An antibody Fv against a Streptomyces DUF255 domain-containing protein

The site on this Streptomyces DUF255 domain-containing protein poses a problem of mixed chemistry. Acidic and basic side chains lie among small polar residues, prolines and a few hydrophobic groups, spread over helix, strand and loop. A binder must cover this surface while replacing the hydrogen bonds that its polar groups would otherwise make with water.

Target sequence: MPGPGYDASADARKQIDAALRAAKADGRMVLIDFGANWCGNCKAADKVFAQPRTAATLGASYHLVKVDIGGNDSANSAQLRKYSPSGGTYTMPVLVVVSPTGTIRTDTHVTGNPSLTPDGIDSFLREWAS

Starting Fv: VH: QVQLQESGPGLVAPSQSLSITCTVSGFSLSSNIINWVRQPPGKGLEWLGMINSNGKANYNSALKSRLSISKDNSKSQVFLKMNSLHTDDTARYYCARLKNLALDYWGQGTTLTVSS VL: DIVLTQSPASLSASVGETVTITCRASGNIHGRLAWYQQKQGKSPQLLVYSASELADGVPSRFSGSGSGTQYSLKINSLQPEDFGSYYCQHTLRPPFTFGGGTKLEIK

Predicted structure:
Amino acid sequence: MPGPGYDASADARKQIDAALRAAKADGRMVLIDFGANWCGNCKAADKVFAQPRTAATLGASYHLVKVDIGGNDSANSAQLRKYSPSGGTYTMPVLVVVSPTGTIRTDTHVTGNPSLTPDGIDSFLREWAS
Amino acid sequence: QVQLQESGPGLVAPSQSLSITCTVSGFSLSSNIINWVRQPPGKGLEWLGMINSNGKANYNSALKSRLSISKDNSKSQVFLKMNSLHTDDTARYYCARLKNLALDYWGQGTTLTVSS
Amino acid sequence: DIVLTQSPASLSASVGETVTITCRASGNIHGRLAWYQQKQGKSPQLLVYSASELADGVPSRFSGSGSGTQYSLKINSLQPEDFGSYYCQHTLRPPFTFGGGTKLEIK
Repeated sequence: MPGPGYDASADARKQIDAALRAAKADGRMVLIDFGANWCGNCKAADKVFAQPRTAATLGASYHLVKVDIGGNDSANSAQLRKYSPSGGTYTMPVLVVVSPTGTIRTDTHVTGNPSLTPDGIDSFLREWAS
Repeated sequence: QVQLQESGPGLVAPSQSLSITCTVSGFSLSSNIINWVRQPPGKGLEWLGMINSNGKANYNSALKSRLSISKDNSKSQVFLKMNSLHTDDTARYYCARLKNLALDYWGQGTTLTVSS
Repeated sequence: DIVLTQSPASLSASVGETVTITCRASGNIHGRLAWYQQKQGKSPQLLVYSASELADGVPSRFSGSGSGTQYSLKINSLQPEDFGSYYCQHTLRPPFTFGGGTKLEIK
């Protein structure tokens, strides 16, 4: 399923908190995808996430939360700053992997995005799955 | 097993250029990030720069005009190049992997001496 | 650039003692701090990441703590193999600067 995009009306804090509770319970990671519906790279990443191999890896190892940061929502921007606090100009998508204990393991605003191809995304997901 | 190993020229004259190779094994450069760090004799650690999985590099701002970091994923190699060497560049040069926003594995380092 | 100030610069202690090394950042680094041990003539080794998470294989006598601009590494019950140099490093944003180091010597 191609993602429905980023839901500007969703409460990002609640979604992230629920994903963290689920991760604590089952040992999977949380993948937070900060982006916007108008962002070409975000759409490219979503298309790759929807492919059968990638979706299988996502479902096995991650709780995915997509957070809209394109709509000037100050609460969602606060979540971005919480999980990616380094500031500056953010290049979307920002992908943050959080452990079941709440430790930020990677933050692509600092570490750079993987190639937004099936191989690049799959390698990224496998790298952080455990 | 994760391993990193640096190799370089050992001795270089001032005003020349440095090229050091970091060869990695046990992980893929296409999904991992390599940092370069140096340590002058008897001194502390200095971060030089990094190259991300996608090939984008960041550099120490004081050295940026003289540094270039590149890689070849298929050869499992990362390259550090530094121009216009002077004696203050004498140091042990390390490559290290960034994982969980920390340098979890380091090479044993290679010594560069810049001397006439 | 964020500057990390380590203290003390050097420290003498006996086996069995407990020591604490501090690292102060010039700005909030949001827990993105690592500690490394470097024994004479060897490469640095990761001890702590994310301020308080012990790296794999590191003995539990090591612990990290802190938040904001103030961080500490504590070594309980020093062992002979713990003598050497210790460095903090932040990874908030490039440049990922190091502290100046702390040399821990046997008394």

All structures and outcomes described here are model predictions, and none comes from experiment. The prefixes H: and L: mark the antibody's heavy and light chains, each numbered sequentially; unprefixed residues belong to the target. Each variant is made from, and compared with, the baseline, the best design up to that point.

1. The first variant combines H:Ile33Val and H:Ser53Ile. H:Ile33 in CDR-H1 rests against Thr111, while H:Ser53 in CDR-H2 only grazes the Gly112 to Pro114 loop. Predicted affinity increases, and both mutations enter the baseline. H:Val33 keeps the Thr111 contact, and the backbone of H:Ile53 hydrogen-bonds to that of Thr111. Elsewhere, L:Leu92 gains a backbone hydrogen bond to Ser86 and H:Ser31 leaves Ser123. The pair may seat the heavy chain better around Thr111, although their contributions cannot be separated.

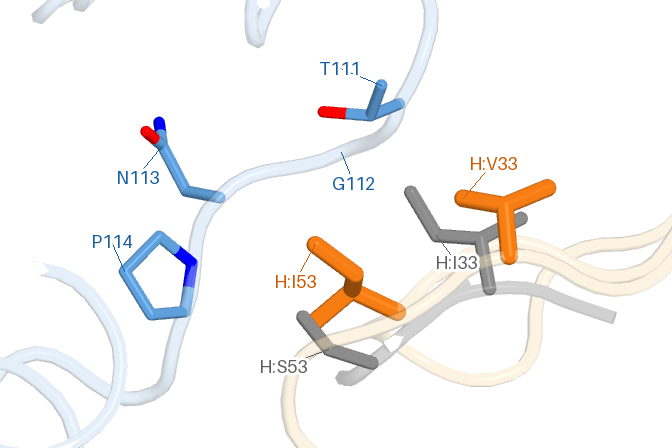
H:Ser53Ile and H:Ile33Val beside Thr111 to Pro114, with old side chains in gray, new ones in orange and target residues in blue. Dashes in these pictures mark polar contacts in a single prediction; some don't hold up in repeat predictions, and the text doesn't count them.

2. H:Ser30Asp alters a residue that skims Ser123, and L:Arg93His one that hydrogen-bonds to the Ser86 backbone. The predicted effect is neutral, so the baseline stands. H:Asp30 finds no stable partner and L:His93 scarcely reaches Ser86. H:Lys99 loses its bond to the Glu127 backbone, while H:Leu101 settles against Val110. The lost bonds are either minor or offset by this packing.

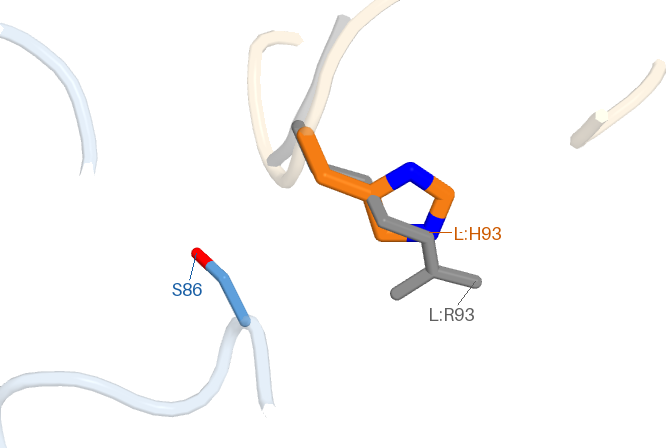
L:Arg93His beside Ser86.

3. H:Asn54Ser is paired with H:Leu101Phe. H:Asn54 brushes Gly112 and Asn113, and H:Leu101 in CDR-H3 lies loosely near Ile104, Arg105 and Val110. Predicted affinity is essentially unchanged, and neither mutation is kept. H:Ser54 remains peripheral, whereas the ring of H:Phe101 spreads over Arg105, Thr106, Asp107 and Val110. L:Arg32 stops packing on Asp107, so the ring may simply trade one contact for another.

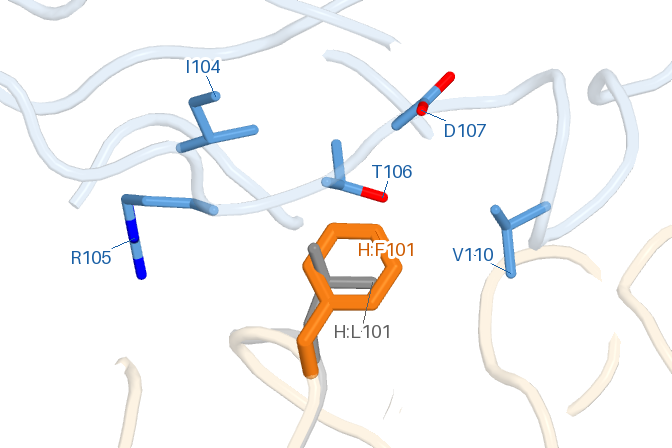
H:Leu101Phe beside Ile104 to Asp107 and Val110.

4. H:Asn32His and H:Lys99Arg both face the helical residue Glu127. H:Asn32 makes only marginal contact with it; H:Lys99 forms a salt bridge to it, bonds to its backbone and packs on Trp128, close to the like charge of Arg105. The modelled interface improves, and both mutations are carried forward. H:His32 hydrogen-bonds to and packs against Glu127, while H:Arg99 retains the lysine's interactions. H:Ile53 now packs on Thr111, and H:Leu101 on Val110. An imidazole and a guanidinium together plausibly enclose the carboxylate more fully.

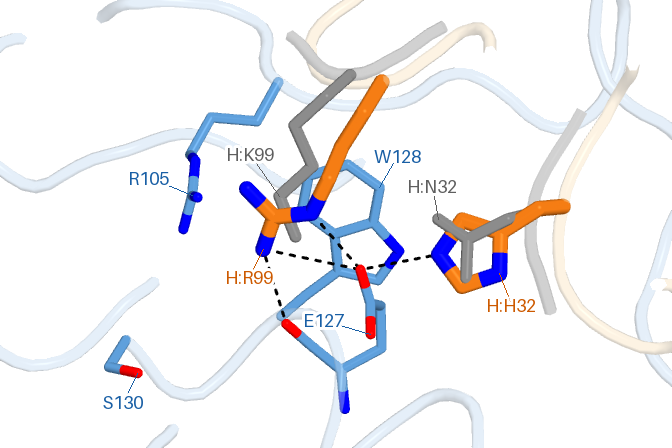
H:Lys99Arg and H:Asn32His with Arg105, Glu127, Trp128 and Ser130.

5. H:Asn52Asp and L:Tyr49Glu introduce acids where H:Asn52 packs on Thr111 and the framework residue L:Tyr49 grazes Thr103. The modelled interface holds level, and the baseline is retained. H:Asp52, similar in shape to asparagine, keeps the Thr111 contact, while L:Glu49 makes no lasting contact. Neither acid gains a salt bridge, which may explain the lack of benefit.

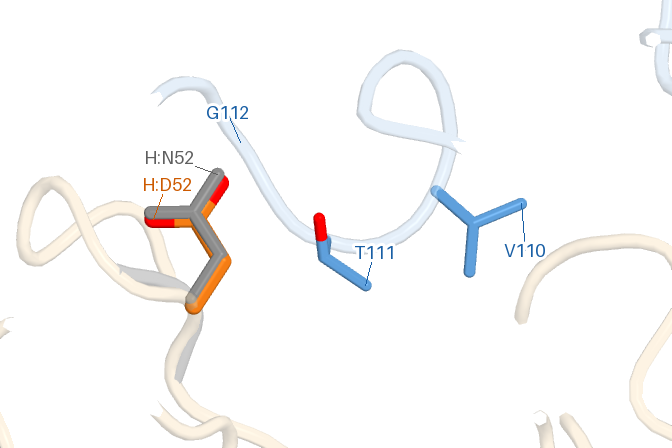
H:Asn52Asp beside Val110, Thr111 and Gly112.

6. L:Tyr49Gln and L:Arg93Lys replace the tyrosine near Thr103 and the arginine bonded to the Ser86 backbone. Predicted affinity decreases, and the variant is set aside. L:Gln49 falls out of contact, and L:Lys93 lies against Ser86 without the hydrogen bond. H:Ile53 shifts from Thr111 toward Pro114, and H:Leu101 from Val110 to Ile104. Since variants 2 and 5 tolerate similar light-chain losses, these heavy-chain shifts may matter more, but the cause is uncertain.

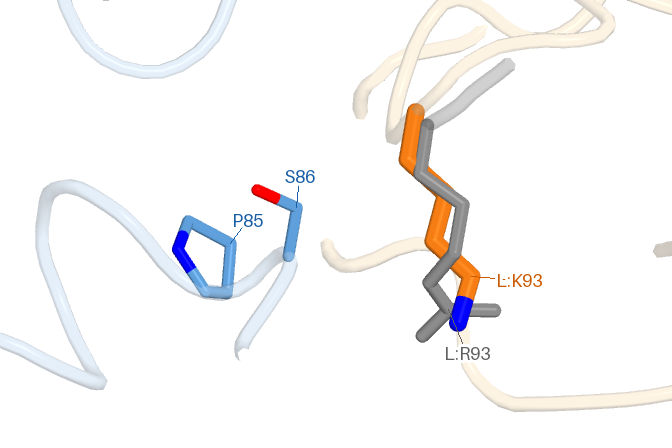
L:Arg93Lys beside Pro85 and Ser86.

7. H:Leu101Phe returns, now with L:Leu92Arg. H:Leu101 packs on Val110, while L:Leu92 covers Pro85 and Ser86 and makes a backbone bond to the latter. The predicted effect is negative, leaving the baseline in place. H:Phe101 again spreads along the strand, and L:Arg32 again loses its packing on Asp107. L:Arg92 packs on Pro85 and bonds to its backbone, but both it and L:Arg93 lack hydrogen bonds to Ss86. The phenylalanine is tolerated in variant 3, albeit on an earlier baseline, so suspicion falls on exchanging a compact leucine for a long, charged side chain.

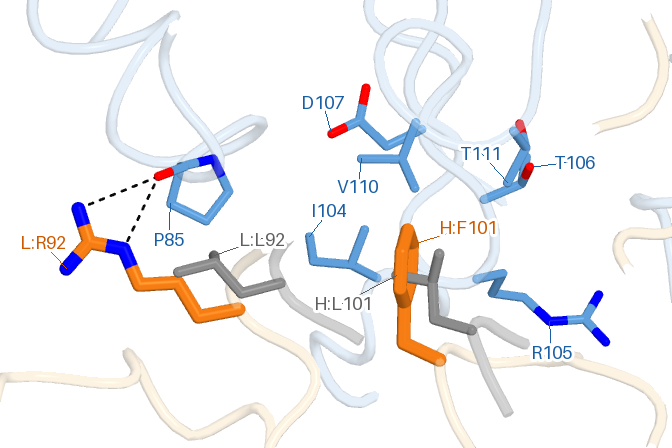
H:Leu101Phe and L:Leu92Arg with Pro85, Ile104 to Asp107, Val110 and Thr111.

8. H:Arg99Lys restores lysine at the position engaging Glu127 and Trp128, and L:Phe96Asp removes a ring in faint contact with Val110. Predicted affinity stays about the same, and neither is adopted. H:Lys99 keeps the salt bridge and Trp128 packing, but loses the backbone bond and the proximity to Arg105. L:Asp96 has no steady partner, and L:Arg93 releases Ser86. Either cation appears to serve at H:99, hinting that histidine matters more in variant 4.

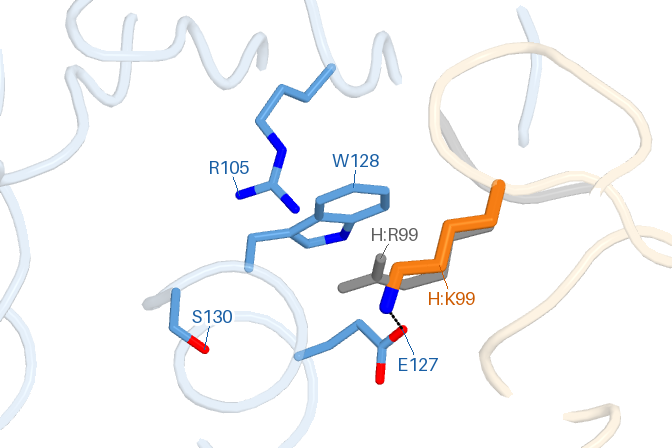
H:Arg99Lys with Arg105, Glu127, Trp128 and Ser130.

9. H:Arg99Lys is next combined with H:Ile53Ser. The arginine pairs with Glu127, and the isoleucine packs on Thr111 and Asn113. The modelled interface deteriorates, and the baseline is kept. H:Lys99 preserves the salt bridge, though not the backbone bond. H:Ser53 retains the main-chain link to Thr111 and adds hydrogen bonds to the Thr111 and Gly112 backbones, but its packing is gone, as is that of H:Leu101 on Val110. Given variant 8, serine is the likelier cause: bonds that water could equally supply may not repay lost hydrophobic contact.

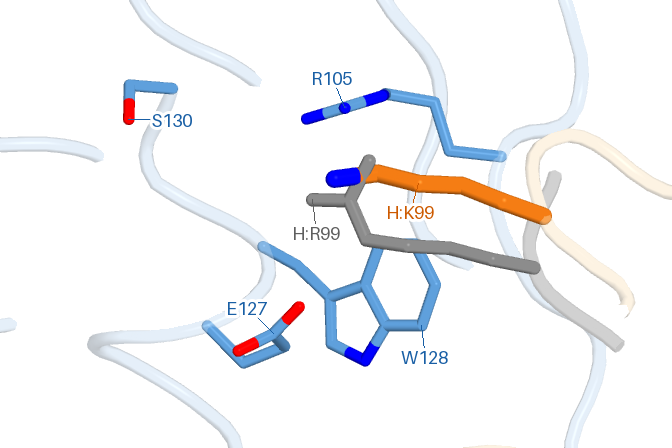
H:Arg99Lys shown against Arg105, Glu127, Trp128 and Ser130.

10. H:Val33Thr changes a residue packed on Thr111, and H:Asn54Tyr one at the fringe of Gly112 and Asn113. Predicted affinity decreases sharply, and both are discarded. H:Thr33 hardly meets Thr111, and H:Tyr54 only brushes Asn113. Exchanging a methyl for a hydroxyl may spoil a nonpolar contact, or the tyrosine may fit poorly, but these modest contact changes do not explain so large a loss.

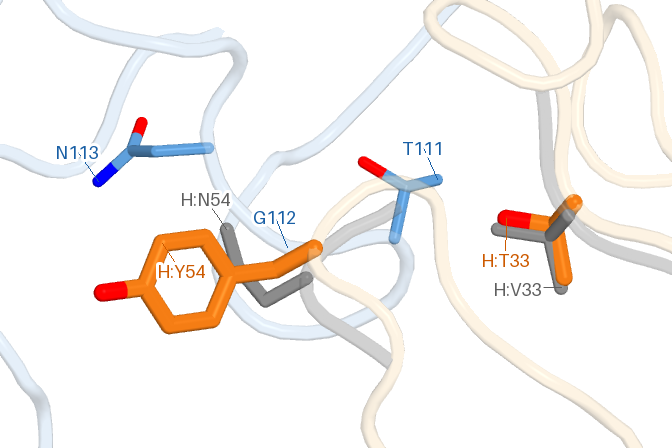
H:Asn54Tyr and H:Val33Thr beside Thr111, Gly112 and Asn113.

11. H:Arg99Trp and H:Asn100Phe place aromatic rings in CDR-H3, where the arginine pairs with Glu127 and the asparagine hydrogen-bonds to Arg105 through both backbone and side chain. The predicted effect is strongly negative, and the variant is dropped. The antibody shifts position, with H:Trp99 landing on Pro85 to Gly87 and H:Phe100 on Arg81 and Tyr90. The rings cannot reproduce the charge pairing and side-chain bonding that probably hold this loop in register.

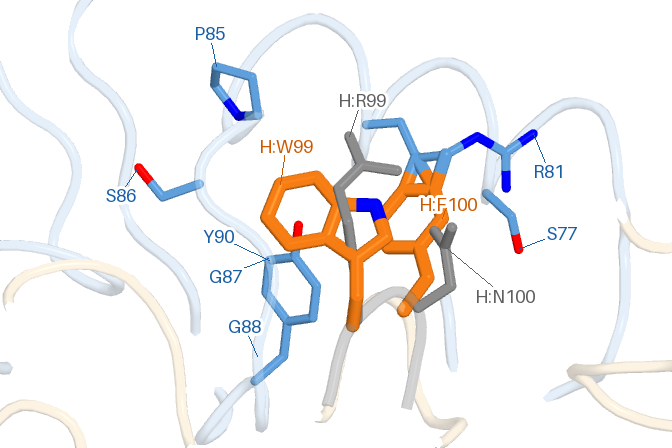
H:Arg99Trp and H:Asn100Phe with Arg81, Pro85 to Gly88 and Tyr90, the old binder laid onto the new pose.

12. H:Leu98Asp and L:Ser50Lys put charges at positions that lightly touch the target, H:Leu98 at Val110 and Thr111 and L:Ser50 at Thr103. The modelled interface deteriorates severely, so the baseline remains. No reliable binding arrangement emerges from which to read contacts. A carboxylate may be costly to bury near Val110, or it may disturb CDR-H3, but the lysine could also be responsible.

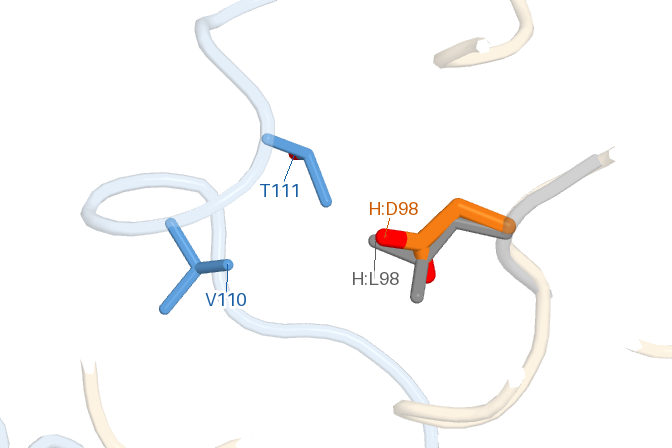
H:Leu98Asp beside Val110 and Thr111, the variant laid onto the baseline's pose.

13. H:Ser31Tyr and H:Val33Leu enlarge two CDR-H1 residues, the serine having no steady contact and the valine resting on Thr111. Predicted affinity decreases, and neither is retained. H:Tyr31 packs on and hydrogen-bonds to Ser123, and H:Leu33 still meets Thr111, but H:Ile53 no longer packs there. Leucine may crowd this neighbor, at a cost that the new peripheral contact does not recover.

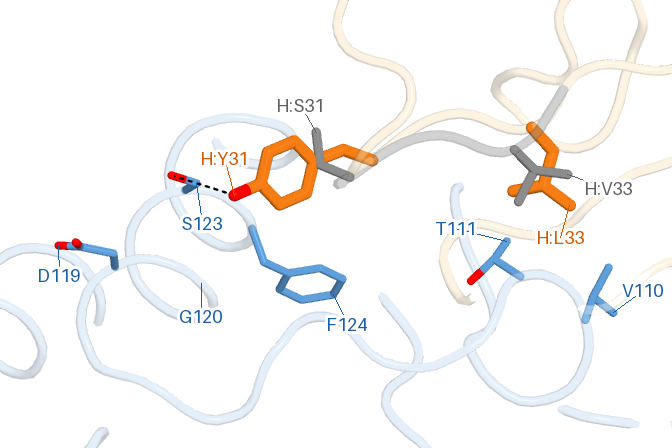
H:Ser31Tyr and H:Val33Leu with Val110, Thr111, Asp119, Gly120, Ser123 and Phe124.

14. H:Asn54Met and L:His30Trp replace an asparagine that skirts Gly112 and Asn113 and a CDR-L1 histidine lying on Pro85. The predicted effect is negligible, and the baseline carries on. H:Met54 packs against Gly112 and Asn113, while L:Trp30 takes over the Pro85 contact. These positions seem to have room for more bulk without rewarding it.

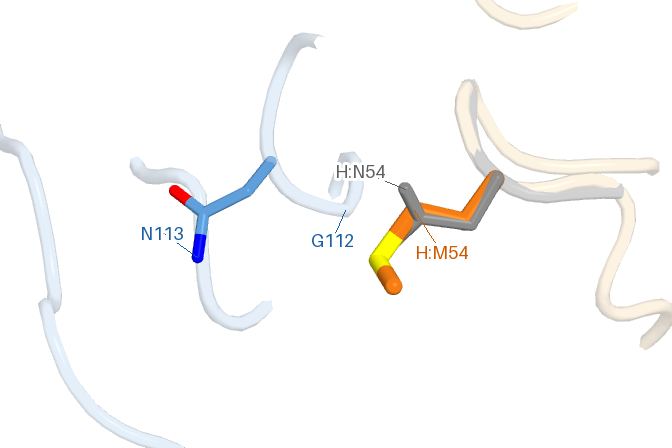
H:Asn54Met beside Gly112 and Asn113.

15. H:His32Asn and H:Ile53Ser restore two starting residues, removing the histidine on Glu127 and the isoleucine on Thr111 and Asn113. The modelled interface deteriorates, and the reversions are not kept. H:Asn32 hydrogen-bonds to Glu127 without packing against it. H:Ser53 again exchanges packing for bonds to the Thr111 and Gly112 backbones, and H:Leu101 loses its hold on Val110. The echo of variant 9 supports isoleucine at H:53, though the histidine's share remains unresolved.

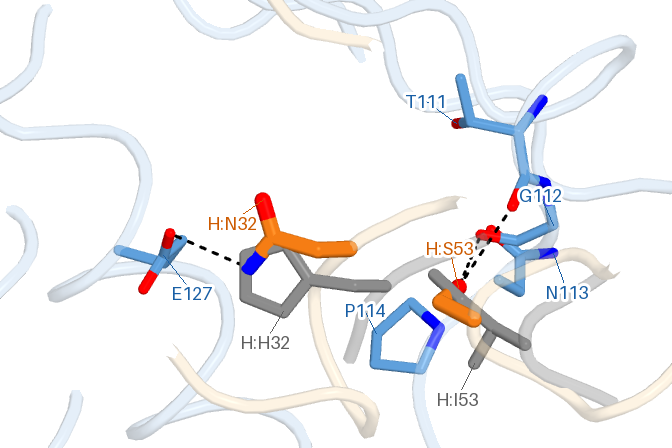
H:Ile53Ser and H:His32Asn with Thr111 to Pro114 and Glu127.

The best design is variant 4, which carries H:Asn32His, H:Ile33Val, H:Ser53Ile and H:Lys99Arg. Its interface is modelled with confidence, and its predicted affinity is far above that of the starting Fv.

Final Fv: VH: QVQLQESGPGLVAPSQSLSITCTVSGFSLSSHVINWVRQPPGKGLEWLGMININGKANYNSALKSRLSISKDNSKSQVFLKMNSLHTDDTARYYCARLRNLALDYWGQGTTLTVSS VL: DIVLTQSPASLSASVGETVTITCRASGNIHGRLAWYQQKQGKSPQLLVYSASELADGVPSRFSGSGSGTQYSLKINSLQPEDFGSYYCQHTLRPPFTFGGGTKLEIK

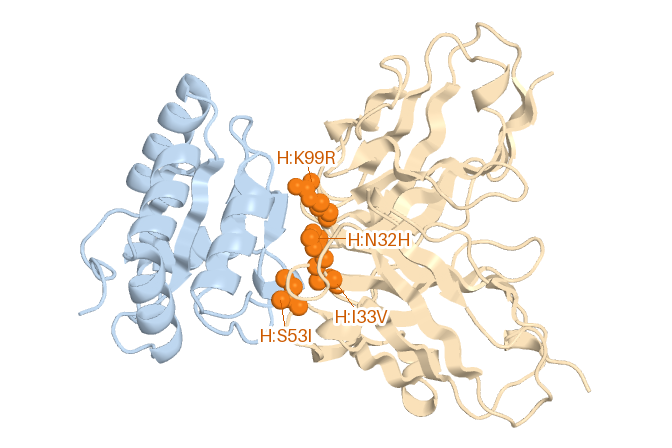
The final complex, with the target in pale blue, the binder in pale orange and side chains that differ from the start as orange spheres.

The predictions favor a binder that joins polar anchoring in CDR-H3 to compact nonpolar packing around Val110 and Thr111. Glu127 is best met by arginine or lysine at H:99, probably helped by histidine at H:32, and Arg105 by a hydrogen-bonding asparagine at H:100. Around Val110 and Thr111, the preferred arrangement has valine at H:33, isoleucine at H:53 and leucine at H:101. On the light chain, L:Leu92 and a ring at L:30 cover the Pro85 loop, while L:Arg32 pairs with Asp107 and L:Glu53 bonds to Thr103, although these last two are never varied.

The predictions disfavor aromatic replacement of H:99 and H:100, added charge at H:98 and L:50, and serine at H:53. Threonine or leucine at H:33, tyrosine at H:54 and arginine at L:92 are also suspect, though each is seen only alongside another mutation. Extra contact from larger side chains brings no predicted gain in itself.